The target is a GFA family protein from Gammaproteobacteria, possibly a single domain of it. The site lies mainly along a strand and its neighbouring loops, and the binder is a nanobody of 126 residues.

Target sequence: MESQHAQGRCLCGAVRFTLRGALPAIYQCHCSECRKITGSAHNASCIVPTDGFTWVQGEDSVTSYVHDSGYRSHFCSRCGSPAPNLMRNGQYFWVPAGALDDTGGMKVKAHLCVSSRASWEATAADGRQFDDVPPFDELISILGDSR

Starting nanobody: EVQLLESGGGLVQAGDSLRLSCAASGRTFLIEAMGWFRQAPGKEREFVAAIGVQRSSAYYADSVKGRFTISRDNAKNTVYLQMNSLKPEDTAIYYCAAGRYWSARLVRRADEYDYWGQGTQVTVSS

Backbone model:
């Protein structure tokens, strides 16, 4: 097998990116802001090292918005699909798991904010469970380095 | 909320340079975009330049491209406009603006910015 990588895109294809290295692990955040932003029960996410992330096209097609709470959303300006963004320290990219085309081998390793979980959600028991958001270094350790 | 304070305006001769500064204070975490607009007497406010807080991309009006440079200092929550090779037609009140959106399509539109400074006068004599 050549170098491992995954490809991702927004629904309309204007935004495209690749991840290099091992398949990323997934976490799901069940907080109310993540539910509102996604229109779903959680925000399923990957965190990858910056040197393993490449924009193929459409970085300028991504709109960014900061909400009153400080929560930031990033999405394709054409179709509204969630899009990747740099984490504050510049060392990582946040990647919406649903944007990835290849889902084989990916596992959910953490659930955040389970105390805020939607009452209608049925969840798998796999992965670590947190009532709130753990420290970033702890989350990264659980997810592993996907380089 | 967010307050913006411009400085650096003044009277200069054609060909001179000026550097405008805009310091943001208050709830600065609400900013994704910062930019400069200008308004000459009897004219509508027009876009000059903009830069994203989390991205390095900058956009310029065609009339200033190559002469003006926008930059930011995130540690000071400050954006700068370096204006070189000034012309009399650059005479205007220059306004700093900040917004909660960063979008390449919309960054040139004044109505997409949420916070505005009081303006600083730039006058370029021939």

Residues are numbered sequentially along each chain, with no antibody scheme. All structures here are predicted, and the binding outcomes are computed from them, not measured.

At the start, the binder's CDR3 runs along target residues T63 to V66, with backbone hydrogen bonds from R100 and W102. In CDR1, R27, F29 and L30 meet the target loop around D68, and E32 forms a salt bridge with target R72. From CDR2, R55 reaches target V62 and S64. Each design makes one change to the nanobody and is compared with the reference, the best design so far.

We begin with R100H. The arginine lies against target Y65 and V66, hydrogen bonds to both and forms a salt bridge with D68. Predicted affinity falls sharply, and the reference stays. The variant has no reliable docked position. Histidine is shorter and mostly neutral, so it probably cannot replace arginine's reach and charge.

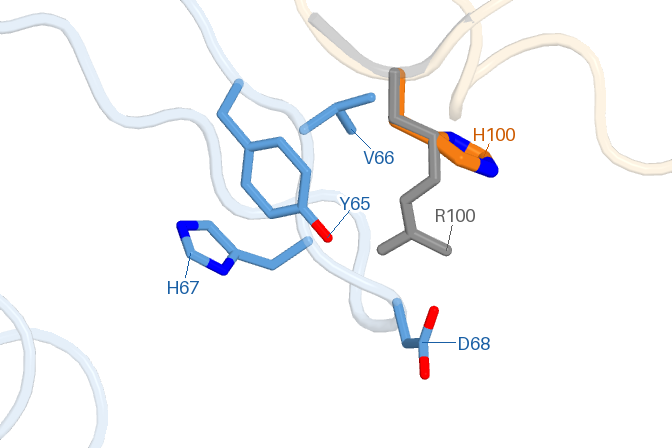
R100H laid onto the earlier pose near target Y65, V66 and D68, with the old side chain gray, the new one orange and target residues blue. Dashes in these pictures mark polar contacts in a single prediction; the discussion ignores those that don't recur across predictions.

Q54Y changes a CDR2 glutamine that only grazes target R72 and L86. The modelled interface improves, and this design becomes the reference. The tyrosine rests against target R72 and R88, plausibly because an aromatic face suits arginine's flat, charged end. Binder R55 and S56 also gain hydrogen bonds to target E59, and the F29 backbone gains one to R88.

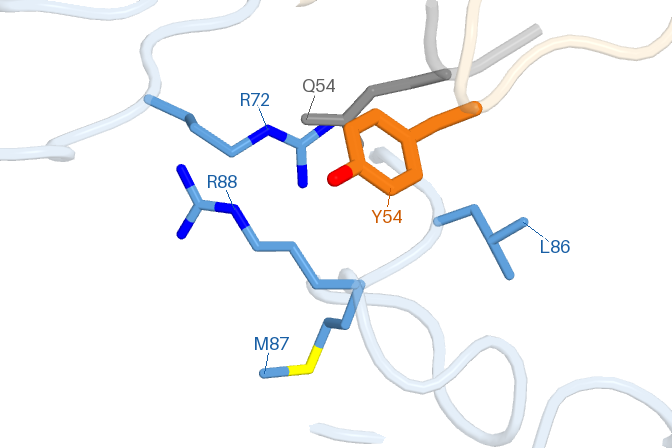
Q54Y with target R72, L86, M87 and R88.

Y101M replaces a CDR3 tyrosine that lies against target T63 and Y65. The change is predicted to diminish binding greatly and is dropped. No trustworthy pose emerges, so there are no new contacts to explain the result. A long, flexible side chain may sit poorly here.

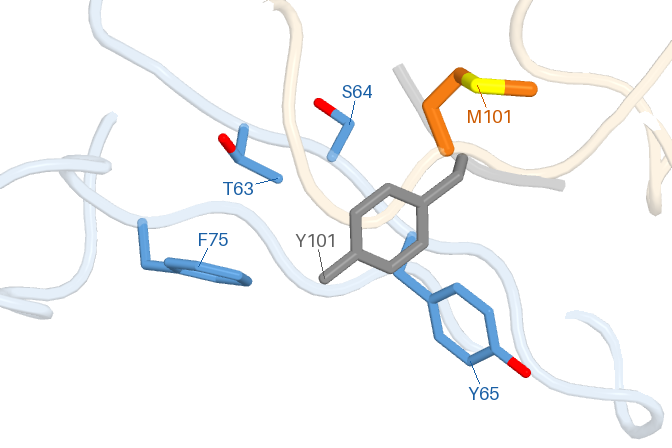
Y101M laid onto the earlier pose, with target T63, S64, Y65 and F75.

In the reference, binder S57 hydrogen bonds to target D60, and S57R makes it an arginine. Predicted affinity holds about level, so the serine stays. The arginine forms a salt bridge with D60, apparently trading one polar contact for another of similar worth.

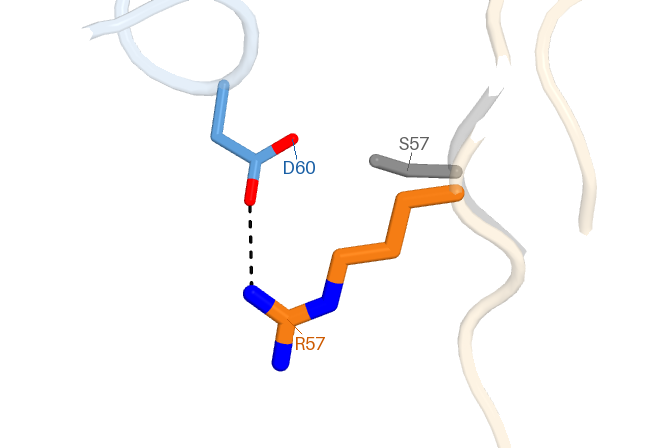
S57R beside target D60.

L30I alters a CDR1 leucine that rests on target D68. The modelled interface deteriorates, and leucine is retained. Isoleucine touches both D68 and V66, so the contacts alone do not explain the loss. Branching next to the backbone may suit this loop less well.

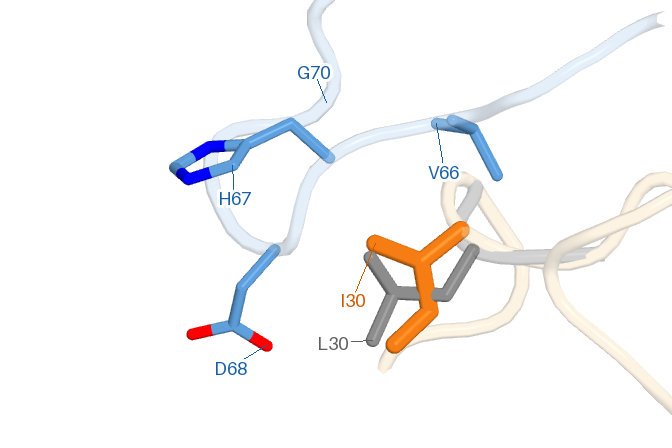
L30I with target V66, H67, D68 and G70.

Next comes W102Y, at a residue whose backbone hydrogen bonds to the backbone of target S64. Predicted binding is essentially unchanged, and the reference stands. Tyrosine keeps the same bond, which suggests that either aromatic side chain can support this stretch of CDR3.

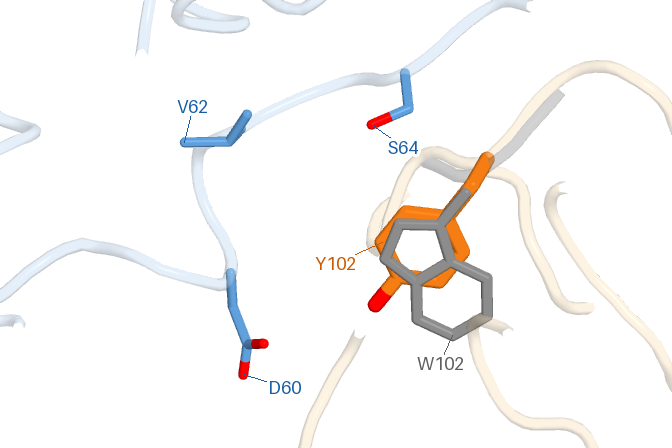
W102Y with target D60, V62 and S64.

Y59S removes a binder tyrosine that hydrogen bonds to target D60. Predicted affinity falls, and the change is set aside. Serine makes no lasting contact with the target. Binder Y54 and F29 lose their contacts with R88, and S56 a bond to E59, although F29 gains a bond to R72 and S103 touches T63. A bulkier residue at 59 may help position CDR2.

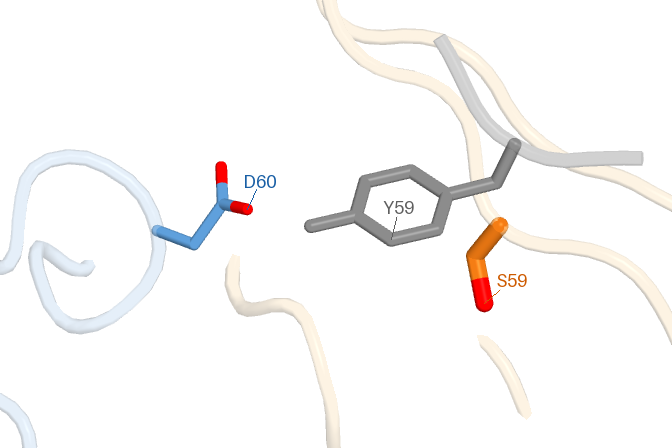
Y59S near target D60.

R100L returns to the arginine, which in this reference lies along target Y65, V66 and D68 and hydrogen bonds to the V66 backbone. The change is predicted to diminish binding severely and is not kept. As with histidine, the binder finds no dependable pose. Leucine offers a nonpolar surface, but the position seems to need arginine's length and polar tip as well.

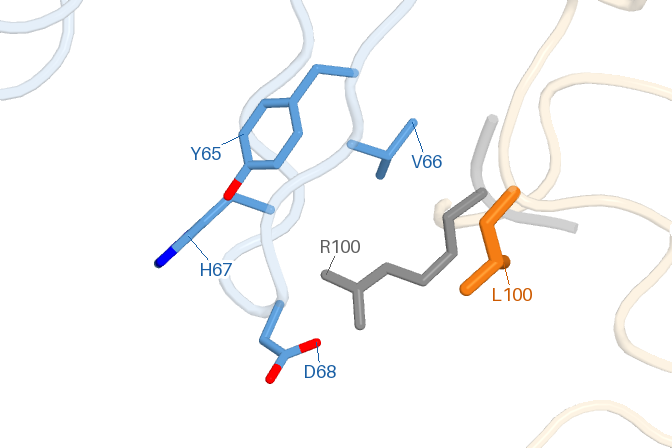
R100L with target Y65, V66, H67 and D68.

F29W enlarges a CDR1 ring that sits on target G70, at a residue whose backbone bonds to R88. The modelled interface deteriorates, leaving the reference in place. The backbone bond survives, but the packing on G70 is gone, as is that of binder R55 on V62. Glycine lets a ring come close to the backbone, and tryptophan is probably too large for this spot.

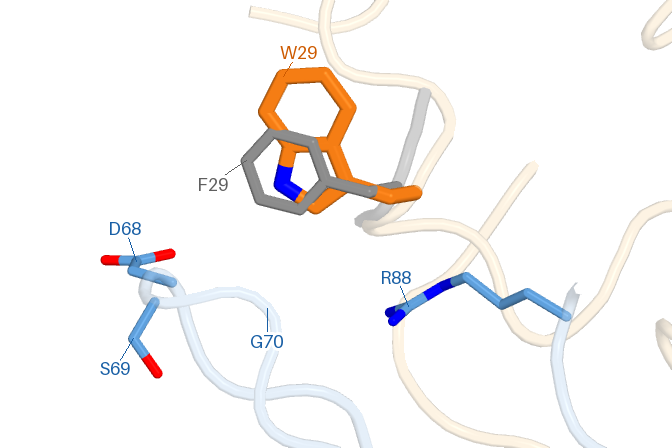
F29W with target D68, S69, G70 and R88.

W102R puts a charge at the tryptophan whose backbone pairs with target S64. Predicted affinity falls steeply, and tryptophan stays. The arginine loses the backbone bond and only brushes T63, while the whole binder shifts. Binder F29, L30 and S57 lose contacts with R88, D68 and D60 respectively, and new ones form with R72, S64 and H74. Since tyrosine is tolerated, an uncharged ring probably helps hold this backbone in place.

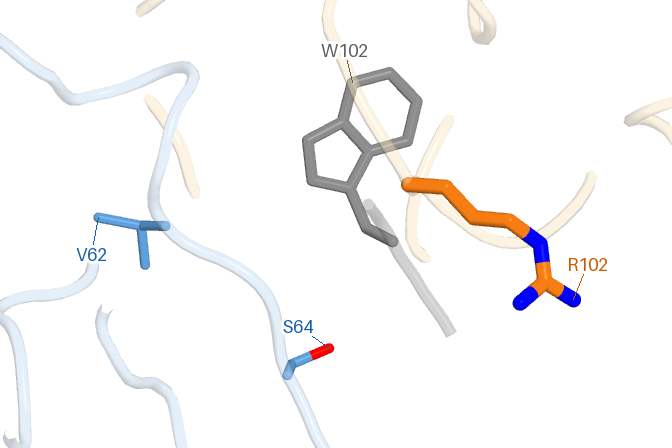
W102R with target V62 and S64.

Y59H revisits the binder tyrosine that hydrogen bonds to target D60. The change is predicted to boost binding and joins Q54Y in the reference. Histidine hardly reaches D60, while binder R55 now lies against target E59. The tyrosine's hydrogen bond thus appears dispensable. Taken with the serine result, this suggests that a ring here helps by supporting CDR2.

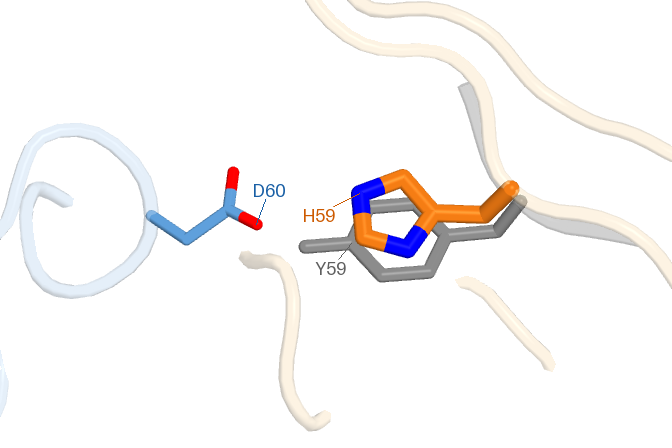
Y59H near target D60.

Y101T changes the tyrosine resting on target T63 and Y65 to threonine. Predicted affinity rises, and the change is carried forward. Threonine makes only glancing contact with T63, S64 and Y65, which does not account for the gain. It does favour extended backbones, so it may steady CDR3 along the target strand in a way methionine does not.

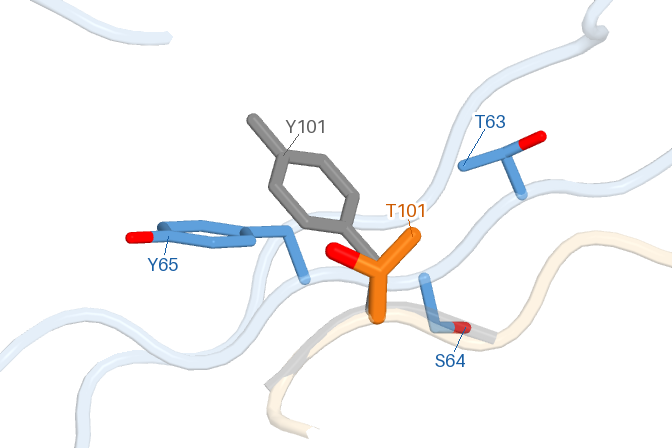
Y101T with target T63, S64 and Y65.

Y54V replaces the ring that lies against target R72 and R88. The modelled interface deteriorates, so tyrosine remains. Valine touches R72 and L86 but misses R88. Binder R55 also loses contacts with E59 and N85, and S56 its backbone bond to E59. Like the original glutamine, valine probably lacks the broad face needed to engage both arginines.

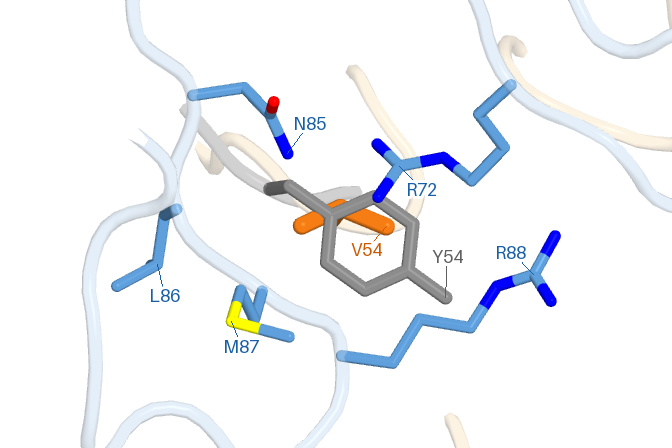
Y54V with target R72, N85, L86, M87 and R88.

I31Q changes a CDR1 isoleucine that has only marginal contact with target V66. A large fall in affinity is predicted, and the change is discarded. The variant cannot be placed on the target with confidence. Losing so small a contact hardly explains this, and the isoleucine may instead support the binder's own loop structure.

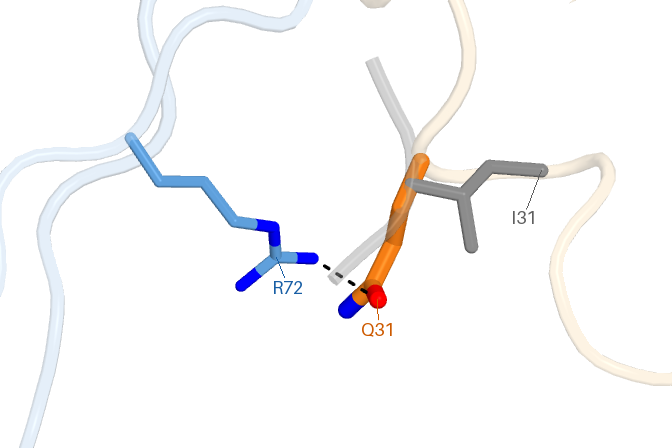
I31Q with target R72.

S56G removes the side chain of a serine that hydrogen bonds to target E59 through both hydroxyl and backbone. This is predicted to diminish binding, and the reference holds. Only the backbone bond remains. Binder R100 also loses its packing on Y65 and one bond to V66, though R27 gains a salt bridge with D68 and R55 touches N85. The missing hydroxyl and a looser loop are plausible causes.

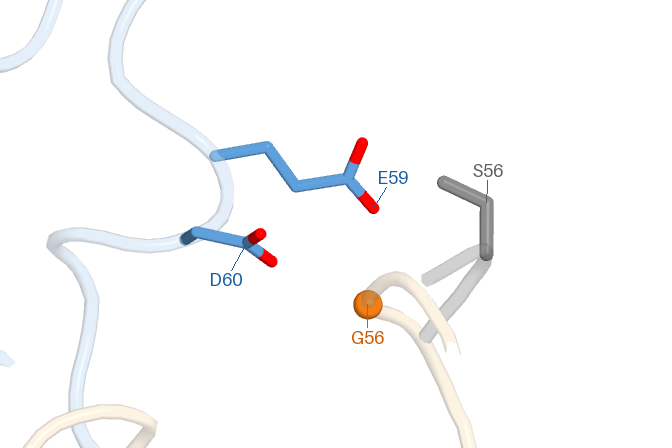
S56G with target E59 and D60, the old binder laid onto the new pose.

The best design overall is Q54Y+Y59H+Y101T. Its interface is confidently modelled, and its predicted binding is far better than that of the starting nanobody.

Final sequence: EVQLLESGGGLVQAGDSLRLSCAASGRTFLIEAMGWFRQAPGKEREFVAAIGVYRSSAHYADSVKGRFTISRDNAKNTVYLQMNSLKPEDTAIYYCAAGRTWSARLVRRADEYDYWGQGTQVTVSS

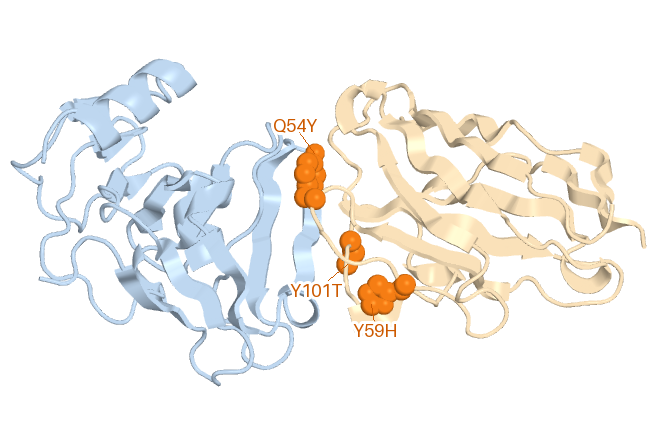
The final complex, with the target pale blue, the binder pale orange and the side chains changed from the start as orange spheres.

For this target, the predictions favour a binder that pairs its CDR3 backbone with target S64 and V66. That stretch does best with arginine at 100, reaching target D68, threonine at 101, and tryptophan or tyrosine at 102. In CDR2, they favour tyrosine at 54 against target R72 and R88, serine at 56 bonding to target E59, and histidine at 59. Position 57 accepts serine or arginine opposite target D60. In CDR1, the nonpolar F29, L30 and I31 are each preferred to the substitute tried. Binder R27, E32 and R55 supply polar contacts in the final model, but their importance is untested.

The predictions weigh most heavily against replacing R100 with histidine or leucine, and against methionine at 101, arginine at 102 and glutamine at 31. They also argue against shrinking 54, 56 or 59 to valine, glycine or serine respectively, and against enlarging the ring at 29. An added contact or salt bridge is no sure sign of a predicted gain, and residues that scarcely touch the target can matter a great deal.